Our target is bacterial glucose 1-dehydrogenase II: MSFKNKTIIITGGASGIGKATVEKFCHLGANVVIADLSDHGQQLSDSLNTAGHKTLFFKINVASEDENKALIEKTLQHFGGLDIIFANAGIAQDGSIDQLDFAHWKRLIDINLSAVYLLDKYAIEYWLKENKAGVIVNCGSIHSWVGKSGLTAYSASKKGGVNY

Our starting nanobody, numbered sequentially along its chain, is: QVQLVEYGGGSVQAGGYLRLSCVASGSNLEIFLVGWYRQAPGKERELVASILLDVVTNYADSVKGRFTISRDNAKNTVYLQMNSLKPEDTAVYYCAAYDLVNLGSYYWGQGTQVTVSS

Co-folded model of the target and the binder:
Amino acid sequence: MSFKNKTIIITGGASGIGKATVEKFCHLGANVVIADLSDHGQQLSDSLNTAGHKTLFFKINVASEDENKALIEKTLQHFGGLDIIFANAGIAQDGSIDQLDFAHWKRLIDINLSAVYLLDKYAIEYWLKENKAGVIVNCGSIHSWVGKSGLTAYSASKKGGVNY
Amino acid sequence: QVQLVEYGGGSVQAGGYLRLSCVASGSNLEIFLVGWYRQAPGKERELVASILLDVVTNYADSVKGRFTISRDNAKNTVYLQMNSLKPEDTAVYYCAAYDLVNLGSYYWGQGTQVTVSS
């Protein structure tokens, strides 16, 4: 299996594109952490584990610094490592951005940008501390709020160097 | 190690279509984040479309609704269907693949010319 013994965190993994990504990585043999604010992620995890896959649900507000740190720690406790982050979480826009007041705009920007930053920070800290390599894939749907979007990949390694 | 070869470039009138193929050898594209990039004369290379697994796709705003990225893992190939072509789409198109399993490696094809005349 292409991703056997790889551990992947998928944020926003309980629904939509995140759920489809969770299911696909499971079928490719990965250990998958389903990170989502929705408790539906627990039902998804239970269903996948009953089918013989290896999953963990972690309930998280991705804008919370403490909860992002705990997500990394729990992943390491449960699966023994972390290889890939698929950063997909965010909140949907409730209306046109040009019609939002500044407080709502700020909240949407803080959640979507901070979530990517916080998760990346603690994952990269782990990889650097342990002299390990890892991959962060940022989903374009999260980044469309602040301008041009795209799927991008980022890697961190203290050994051998990686140019991006 | 991994080699990427682009096919399907050529000349077409505005409003026409082309389909680009990126064929890989030396590794299975399944483990790669794959993207199509383009570079017009005097401009920086820009991401046009990307695909992760067969689930997640993304597009530059300038091509959204006109271009479609897809993959066929049995043929180890990623496609870019380009419809409603405009002269502004004239560029060298490159396939690039980033290895999700063996970190730090990404690969580029040699590029294929697309020319759209008015």
């Amino acid at each position: 299996m292409s991703f056997k013994n790889k551990t992947i965190i998928i944020t926003g993994g309980a629904s939509g594109i995140g759920k489809a990504t969770v299911e696909k990585f499971c079928h490719l043999g990965a250990n998958v952490v389903i990170a989502d604010l929705s408790d539906h992620g627990q039902q998804l995890s239970d269903s996948l584990n009953t089918a013989g896959h290896k999953t963990l649900f972690f309930k998280i507000n991705v804008a919370s610094e403490d909860e992002n740190k705990a997500l990394i720690e729990k992943t390491l406790q449960h699966f023994g490592g972390l290889d890939i982050i698929f950063a997909n979480a965010g909140i949907a826009q409730d209306g046109s951005i040009d019609q939002l007041d500044f407080a709502h705009w700020k909240r949407l920007i803080d959640i979507n940008l901070s979530a990517v930053y916080l998760l990346d920070k603690y994952a990269i800290e782990y990889w650097l501390k342990e002299n390990k390599a890892g991959v962060i894939v940022n989903c374009g749907s999260i980044h469309s709020w602040v301008g041009k979007s795209g799927l991008t990949a980022y890697s961190a390694s203290k050994k051998g160097g990686v140019n991006y | 190690q991994v080699q990427l070869v682009e096919y399907g470039g050529g000349s077409v009138q505005a409003g026409g279509y082309l389909r680009l193929s990126c064929v890989a050898s030396g590794s299975n594209l399944e483990i790669f984040l794959v993207g199509w990039y383009r570079q017009a004369p005097g401009k920086e290379r820009e991401l046009v479309a990307s695909i992760l697994l067969d689930v997640v796709t993304n597009y530059a705003d300038s091509v959204k609704g006109r271009f479609t990225i897809s993959r066929d893992n049995a043929k180890n190939t990623v496609y870019l269907q380009m419809n409603s072509l405009k002269p502004e789409d004239t560029a060298v198109y490159y396939c690039a693949a980033y290895d999700l399993v063996n970190l730090g490696s990404y690969y580029w094809g040699q590029g294929t010319q697309v020319t759209v005349s008015s």

All structures here are computed, so every effect on binding is a prediction rather than a measurement.

We begin with p.Leu100Phe + p.Ser105Leu, in the binder's CDR3. Leu100 touches target Phe3, while Ser105 has no regular partner. By the model's reckoning, this mutant is a far weaker binder than the starting sequence, which remains our parent. Phe100 keeps its partner and adds target Ile84, Val135 and Val137, but binder Val101 leaves Phe3. The ring may displace its neighbor, though either swap could be responsible.

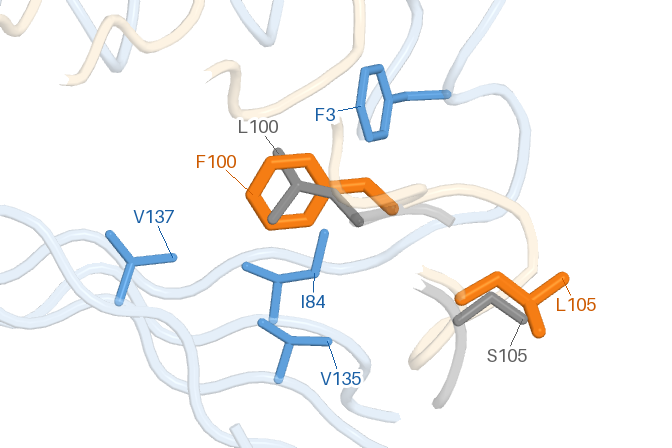
Here is p.Leu100Phe + p.Ser105Leu, with old side chains gray, new ones orange, and target Phe3, Ile84, Val135 and Val137 blue. These views use one predicted model apiece and draw its polar contacts as dashes; the text follows the consensus of the predictions, so the two can differ.

Next comes p.Asp54Ser + p.Leu100Pro. Asp54, in CDR2, forms a salt bridge with target Lys24, and Leu100 rests against target Phe3. The predicted effect is greatly reduced engagement relative to the parent sequence. The mutant cannot be placed reliably on the target, so we have no contacts to read. Losing the charge or constraining CDR3 could each contribute.

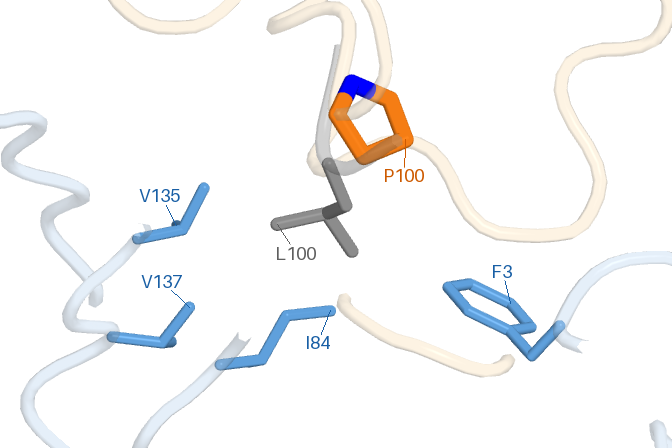
The p.Leu100Pro swap is overlaid on the parent's pose, beside target Phe3, Ile84, Val135 and Val137.

Now take p.Ser50Val + p.Gly104Thr. Ser50 in CDR2 meets target Leu151, and Gly104 in CDR3 makes no lasting contact. Adding these swaps should make binding about the same, and we keep the parent sequence. Val50 still meets Leu151, Thr104 finds no partner, and binder Leu33 loses target Thr152. Apparently valine fits at 50 without offering much.

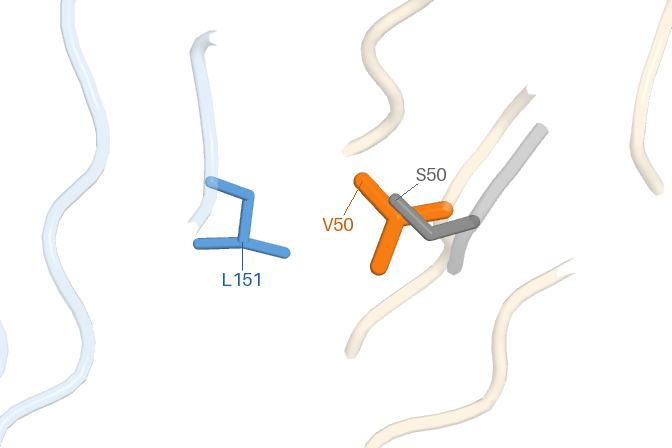
We see p.Ser50Val with target Leu151.

Consider p.Ile31Leu + p.Val56Tyr. Ile31 in CDR1 touches target Phe3, while Val56 in CDR2 sits among target Ile17, Phe86 and Leu151. As I read the prediction, this pair is a loss for binding. Leu31 adds target Leu28. Tyr56 trades Phe86 for target Cys139 and hydrogen-bonds to target Thr21. A large, polar-tipped ring may suit this hydrophobic patch less than valine does, but we cannot separate the swaps.

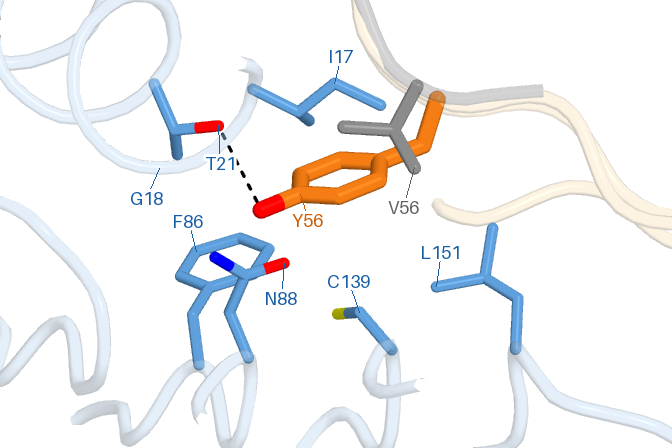
This view shows p.Val56Tyr among target residues including Ile17, Thr21, Phe86 and Cys139.

We turn to p.Leu33Ile + p.Tyr98Phe. Leu33 in CDR1 lies along target Leu151, Thr152 and Ala153. Tyr98 in CDR3 touches target Val135 and Ala153 and hydrogen-bonds to Ser155. In this model, the pair appears to leave the nanobody better at binding, and it becomes the parent sequence. Ile33 now touches target Val137 and Leu151, while Phe98 retains only Ala153. Perhaps isoleucine's branching and a ring without a hydroxyl suit these largely nonpolar strand residues, although the contacts alone don't explain the gain.

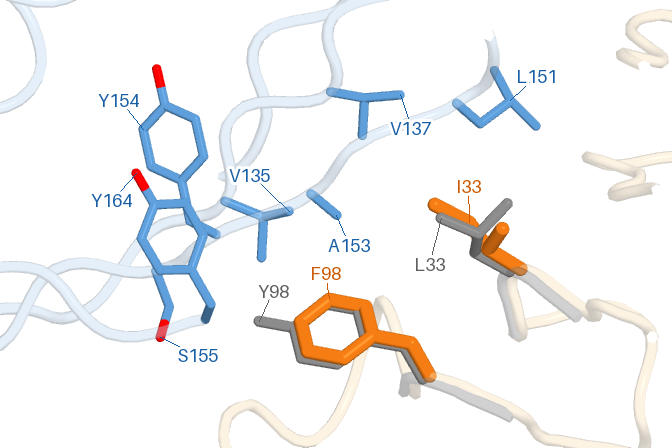
Here p.Leu33Ile + p.Tyr98Phe appears with target residues including Val135, Val137, Leu151, Ala153 and Ser155.

On that background comes p.Val56Phe + p.Phe98Val. Binder Val56 currently touches target Cys139 and Leu151, and Phe98 touches target Ala153. Given these swaps, the mutant is expected to fall far short of the parent sequence. Phe56 reaches target Ile17, Phe86, Asn88 and Cys139 but leaves Leu151, and Val98 exchanges Ala153 for target Tyr164. Binder Val55 also loses target Ala20. Moving bulk from one loop to another may spoil the fit at either site.

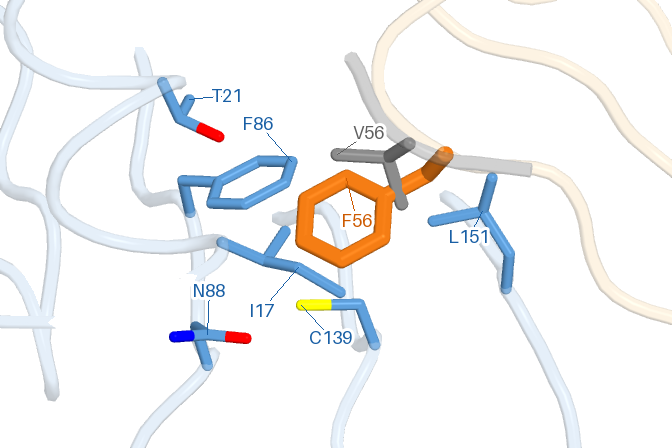
We see p.Val56Phe with target Ile17, Thr21, Phe86, Asn88, Cys139 and Leu151.

Now a single swap, p.Leu53Pro. This CDR2 leucine leans on Lys24 and Phe25 in a target helix. The model rates the mutant a much weaker binder than the parent sequence. Pro53 keeps both partners and adds target Leu28, but the nanobody shifts, pulling its Val56 off target Leu151 and its Asn58 off target Gly150. Proline restricts the backbone, so it probably reshapes CDR2.

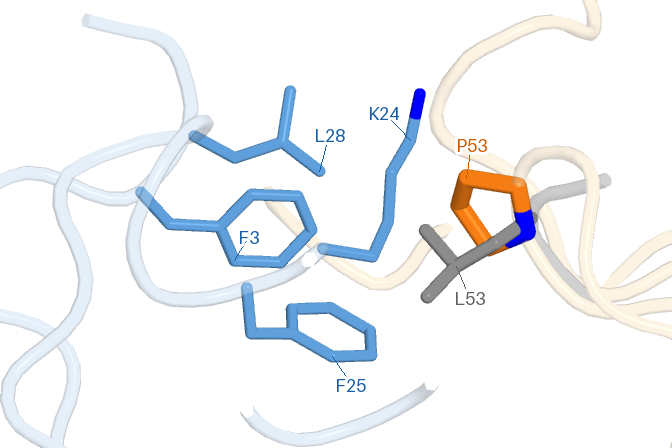
This is p.Leu53Pro beside target Phe3, Lys24, Phe25 and Leu28.

What about p.Ile31Tyr? In the parent sequence, this CDR1 isoleucine touches target Ser2 and Phe3. The computed effect is reduced target engagement. Tyr31 holds Phe3 and reaches target Leu28, but Ser2 loses both that contact and its hydrogen bond with binder Glu30. The ring may be too bulky beside the target's N-terminal loop.

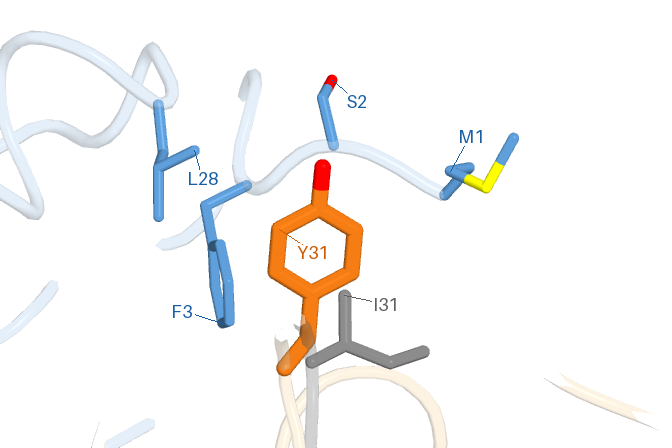
Here p.Ile31Tyr is drawn with target Met1, Ser2, Phe3 and Leu28.

The swap p.Val101Tyr approaches the same loop from CDR3, where valine touches target Phe3. Adding it should make binding weaker than the parent's. Yet Tyr101 spreads across target Ser2, Phe3 and Lys6, with a backbone hydrogen bond to Lys6. Binder Glu30 again loses its bond to Ser2, so I suspect the larger side chain disturbs this edge despite covering more of it.

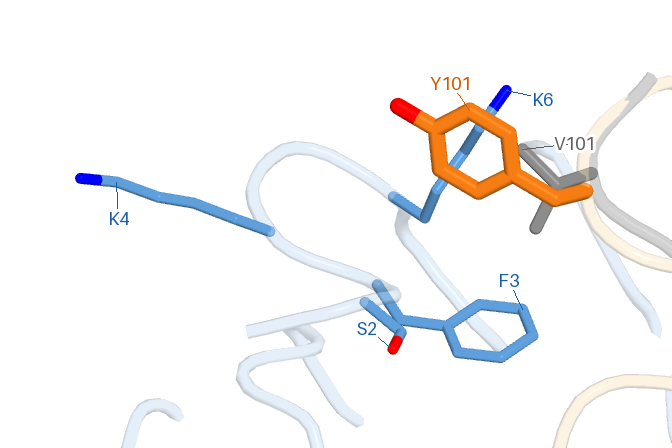
We see p.Val101Tyr with target Ser2, Phe3, Lys4 and Lys6.

Next is p.Phe98Tyr + p.Val101Thr, which puts hydroxyls on the CDR3 residues touching target Ala153 and Phe3, respectively. The way I see the prediction, binding loses ground against the parent sequence. Both residues keep their partners, but Tyr98 doesn't recover its earlier bond to target Ser155, and binder Glu30 releases target Ser2. Burying an unpaired hydroxyl is costly, which could apply at either position.

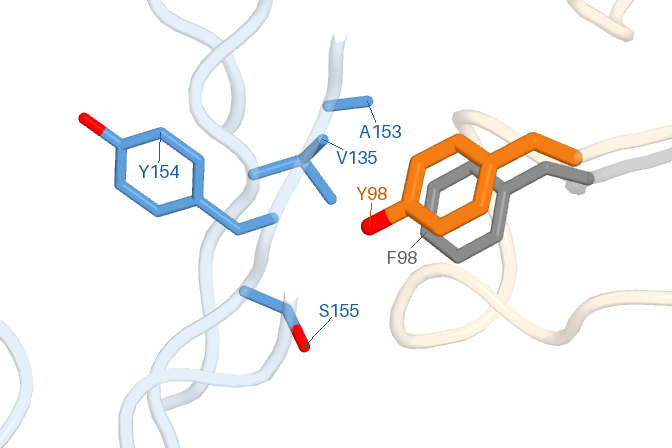
This view shows p.Phe98Tyr with target Val135, Ala153, Tyr154 and Ser155.

Back in CDR1, we have p.Ile31Asp + p.Ile33Val. Ile31 touches target Ser2 and Phe3, and Ile33 spans target Val137 and Leu151. In this model, the pair appears to leave the nanobody far worse at binding than its parent. Asp31 hydrogen-bonds to Ser2 but places a charge against Phe3. The shorter Val33 misses Val137, and binder Val56 loses Leu151. Both swaps plausibly erode hydrophobic packing.

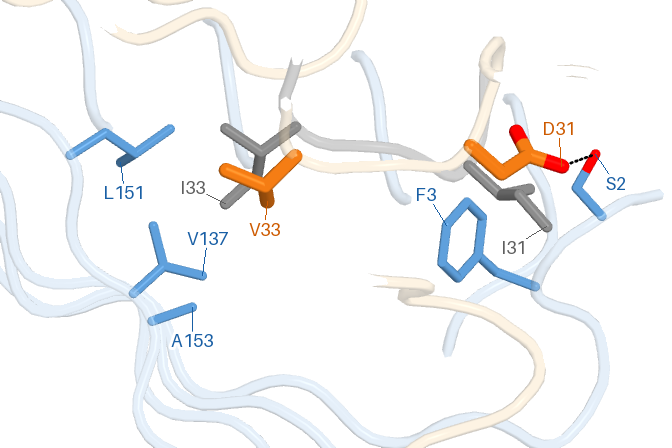
Here is p.Ile31Asp + p.Ile33Val with target Ser2, Phe3, Val137, Leu151 and Ala153.

With p.Leu52Gly, we change the CDR2 residue that rests on target Phe86. This mutant is expected to bind far less well than the parent sequence. No dependable arrangement of the complex emerges. Glycine removes the hydrophobic side chain and loosens the backbone, and either might unseat the loop.

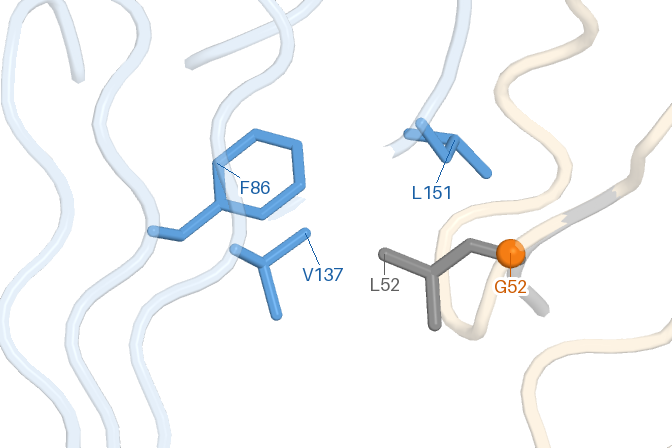
The p.Leu52Gly swap is overlaid on the parent's pose, with target Phe86, Val137 and Leu151.

Now consider p.Leu103Pro in CDR3, where leucine lies along target Ala133, Gly134 and Val135. By the model's reckoning, this mutant is a stronger binder, and it becomes the parent sequence. Pro103 retains only Val135, but binder Phe98 gains target Val135 and Tyr154, and the backbone of binder Val101 bonds to target Lys6. Here proline may hold the loop in a shape that helps its neighbors engage.

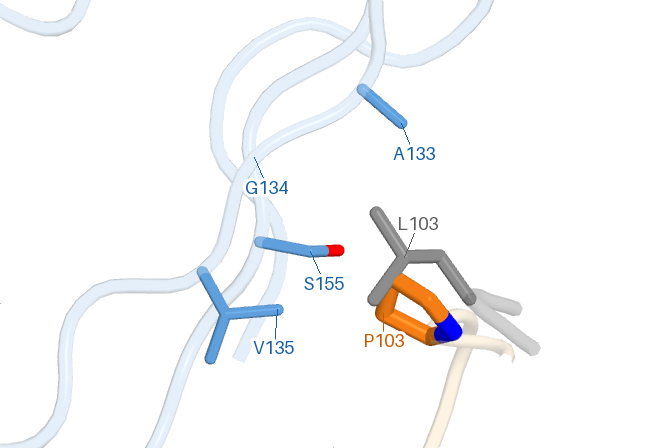
We see p.Leu103Pro with target Ala133, Gly134, Val135 and Ser155.

From there we make p.Ser50Gln + p.Leu52Tyr in CDR2. Ser50 touches target Leu151 and hydrogen-bonds to its backbone, while Leu52 meets target Phe86 and Leu151. Predicted engagement is sharply reduced relative to the parent sequence. Those contacts survive, and Tyr52 adds target Val137. However, binder Val56 loses target Ile17, and binder Tyr106 loses its bond to the backbone of target Ala153. The larger side chains may wedge the surfaces apart.

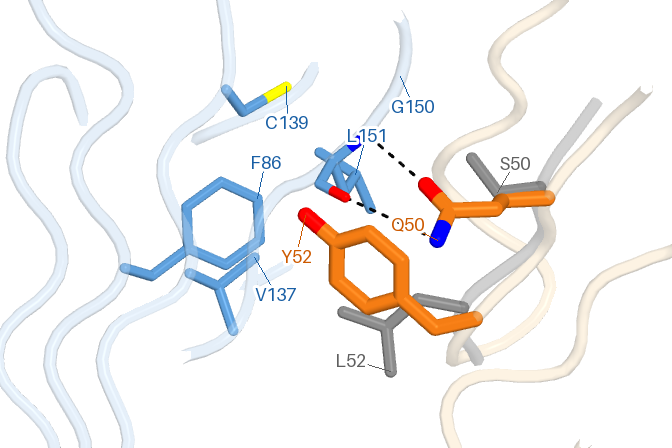
Here p.Ser50Gln + p.Leu52Tyr appears with target Phe86, Val137, Cys139, Gly150 and Leu151.

Take p.Val55Phe + p.Asn102Arg. Val55 in CDR2 touches Ala20 on the target helix, and Asn102 in CDR3 has no consistent partner. These swaps should make essentially no difference to binding, so the parent sequence stays. Phe55 extends to target Thr21 and Lys24, and Arg102 remains unengaged. Binder Tyr106 loses target Ala153 and Tyr164, so gains and losses may cancel.

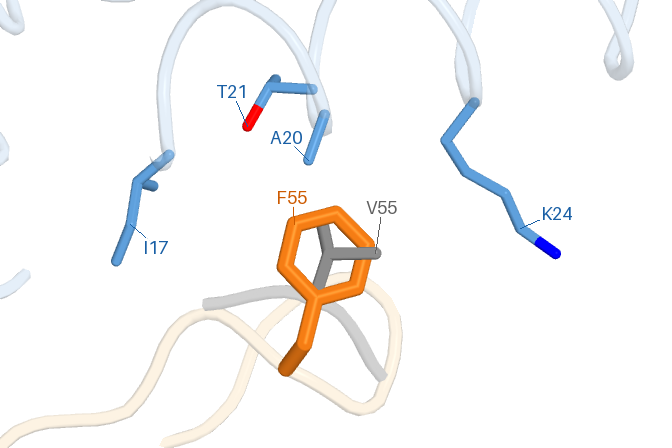
This is p.Val55Phe, from the double mutant, with target Ile17, Ala20, Thr21 and Lys24.

What about p.Val55Phe alone, again replacing the valine against target Ala20? This mutant is expected to roughly equal the parent sequence, and it isn't carried forward. The ring again covers target Ala20, Thr21 and Lys24, now without losses elsewhere. That suggests extra coverage of this helix simply buys little, and that Arg102 wasn't hiding a benefit.

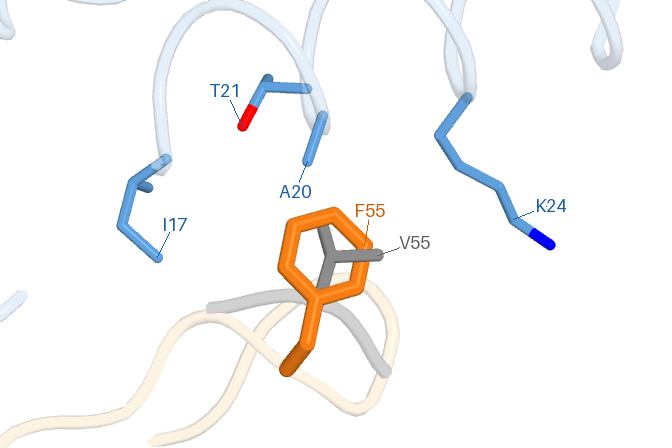
Here is p.Val55Phe alone, with target Ile17, Ala20, Thr21 and Lys24.

Our best design therefore carries p.Leu33Ile + p.Tyr98Phe + p.Leu103Pro. It is predicted to bind far better than the starting nanobody, with moderate confidence in the modeled interface.

Its sequence is: QVQLVEYGGGSVQAGGYLRLSCVASGSNLEIFIVGWYRQAPGKERELVASILLDVVTNYADSVKGRFTISRDNAKNTVYLQMNSLKPEDTAVYYCAAFDLVNPGSYYWGQGTQVTVSS

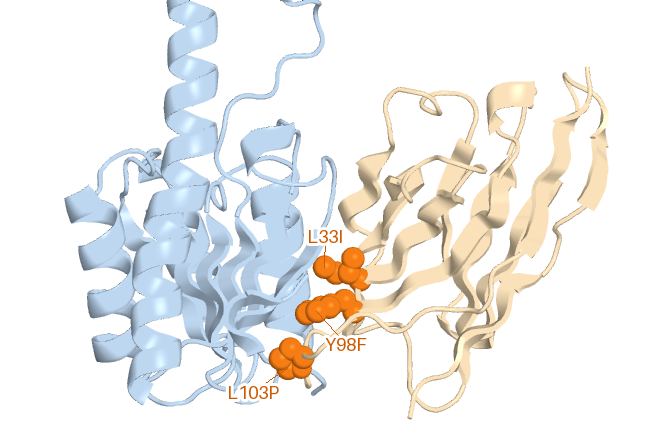
The whole complex shows the target in pale blue and the binder in pale orange, with binder Ile33, Phe98 and Pro103 as orange spheres.

So what does this target want? The predictions favor closely fitted hydrophobic side chains. Binder Ile33, Leu52 and Val56 cover the target patch formed by Ile17, Phe86, Val137 and Leu151, with a small residue at binder position 50 alongside. Binder Leu53 meets the target helix, while aliphatic Ile31, Leu100 and Val101 surround target Phe3. Near target Val135, the predictions favor proline at binder position 103 and phenylalanine at 98, although the latter's gain came together with Ile33.

They tolerate a ring at binder position 55, but disfavor tyrosine at 31 or 101, glycine at 52 and proline at 53. Paired swaps also caution against charge at 31 and added bulk at 50, 52, 56 or 100. Above all, they favor side chains that let their neighbors stay seated over those that merely touch more of the target.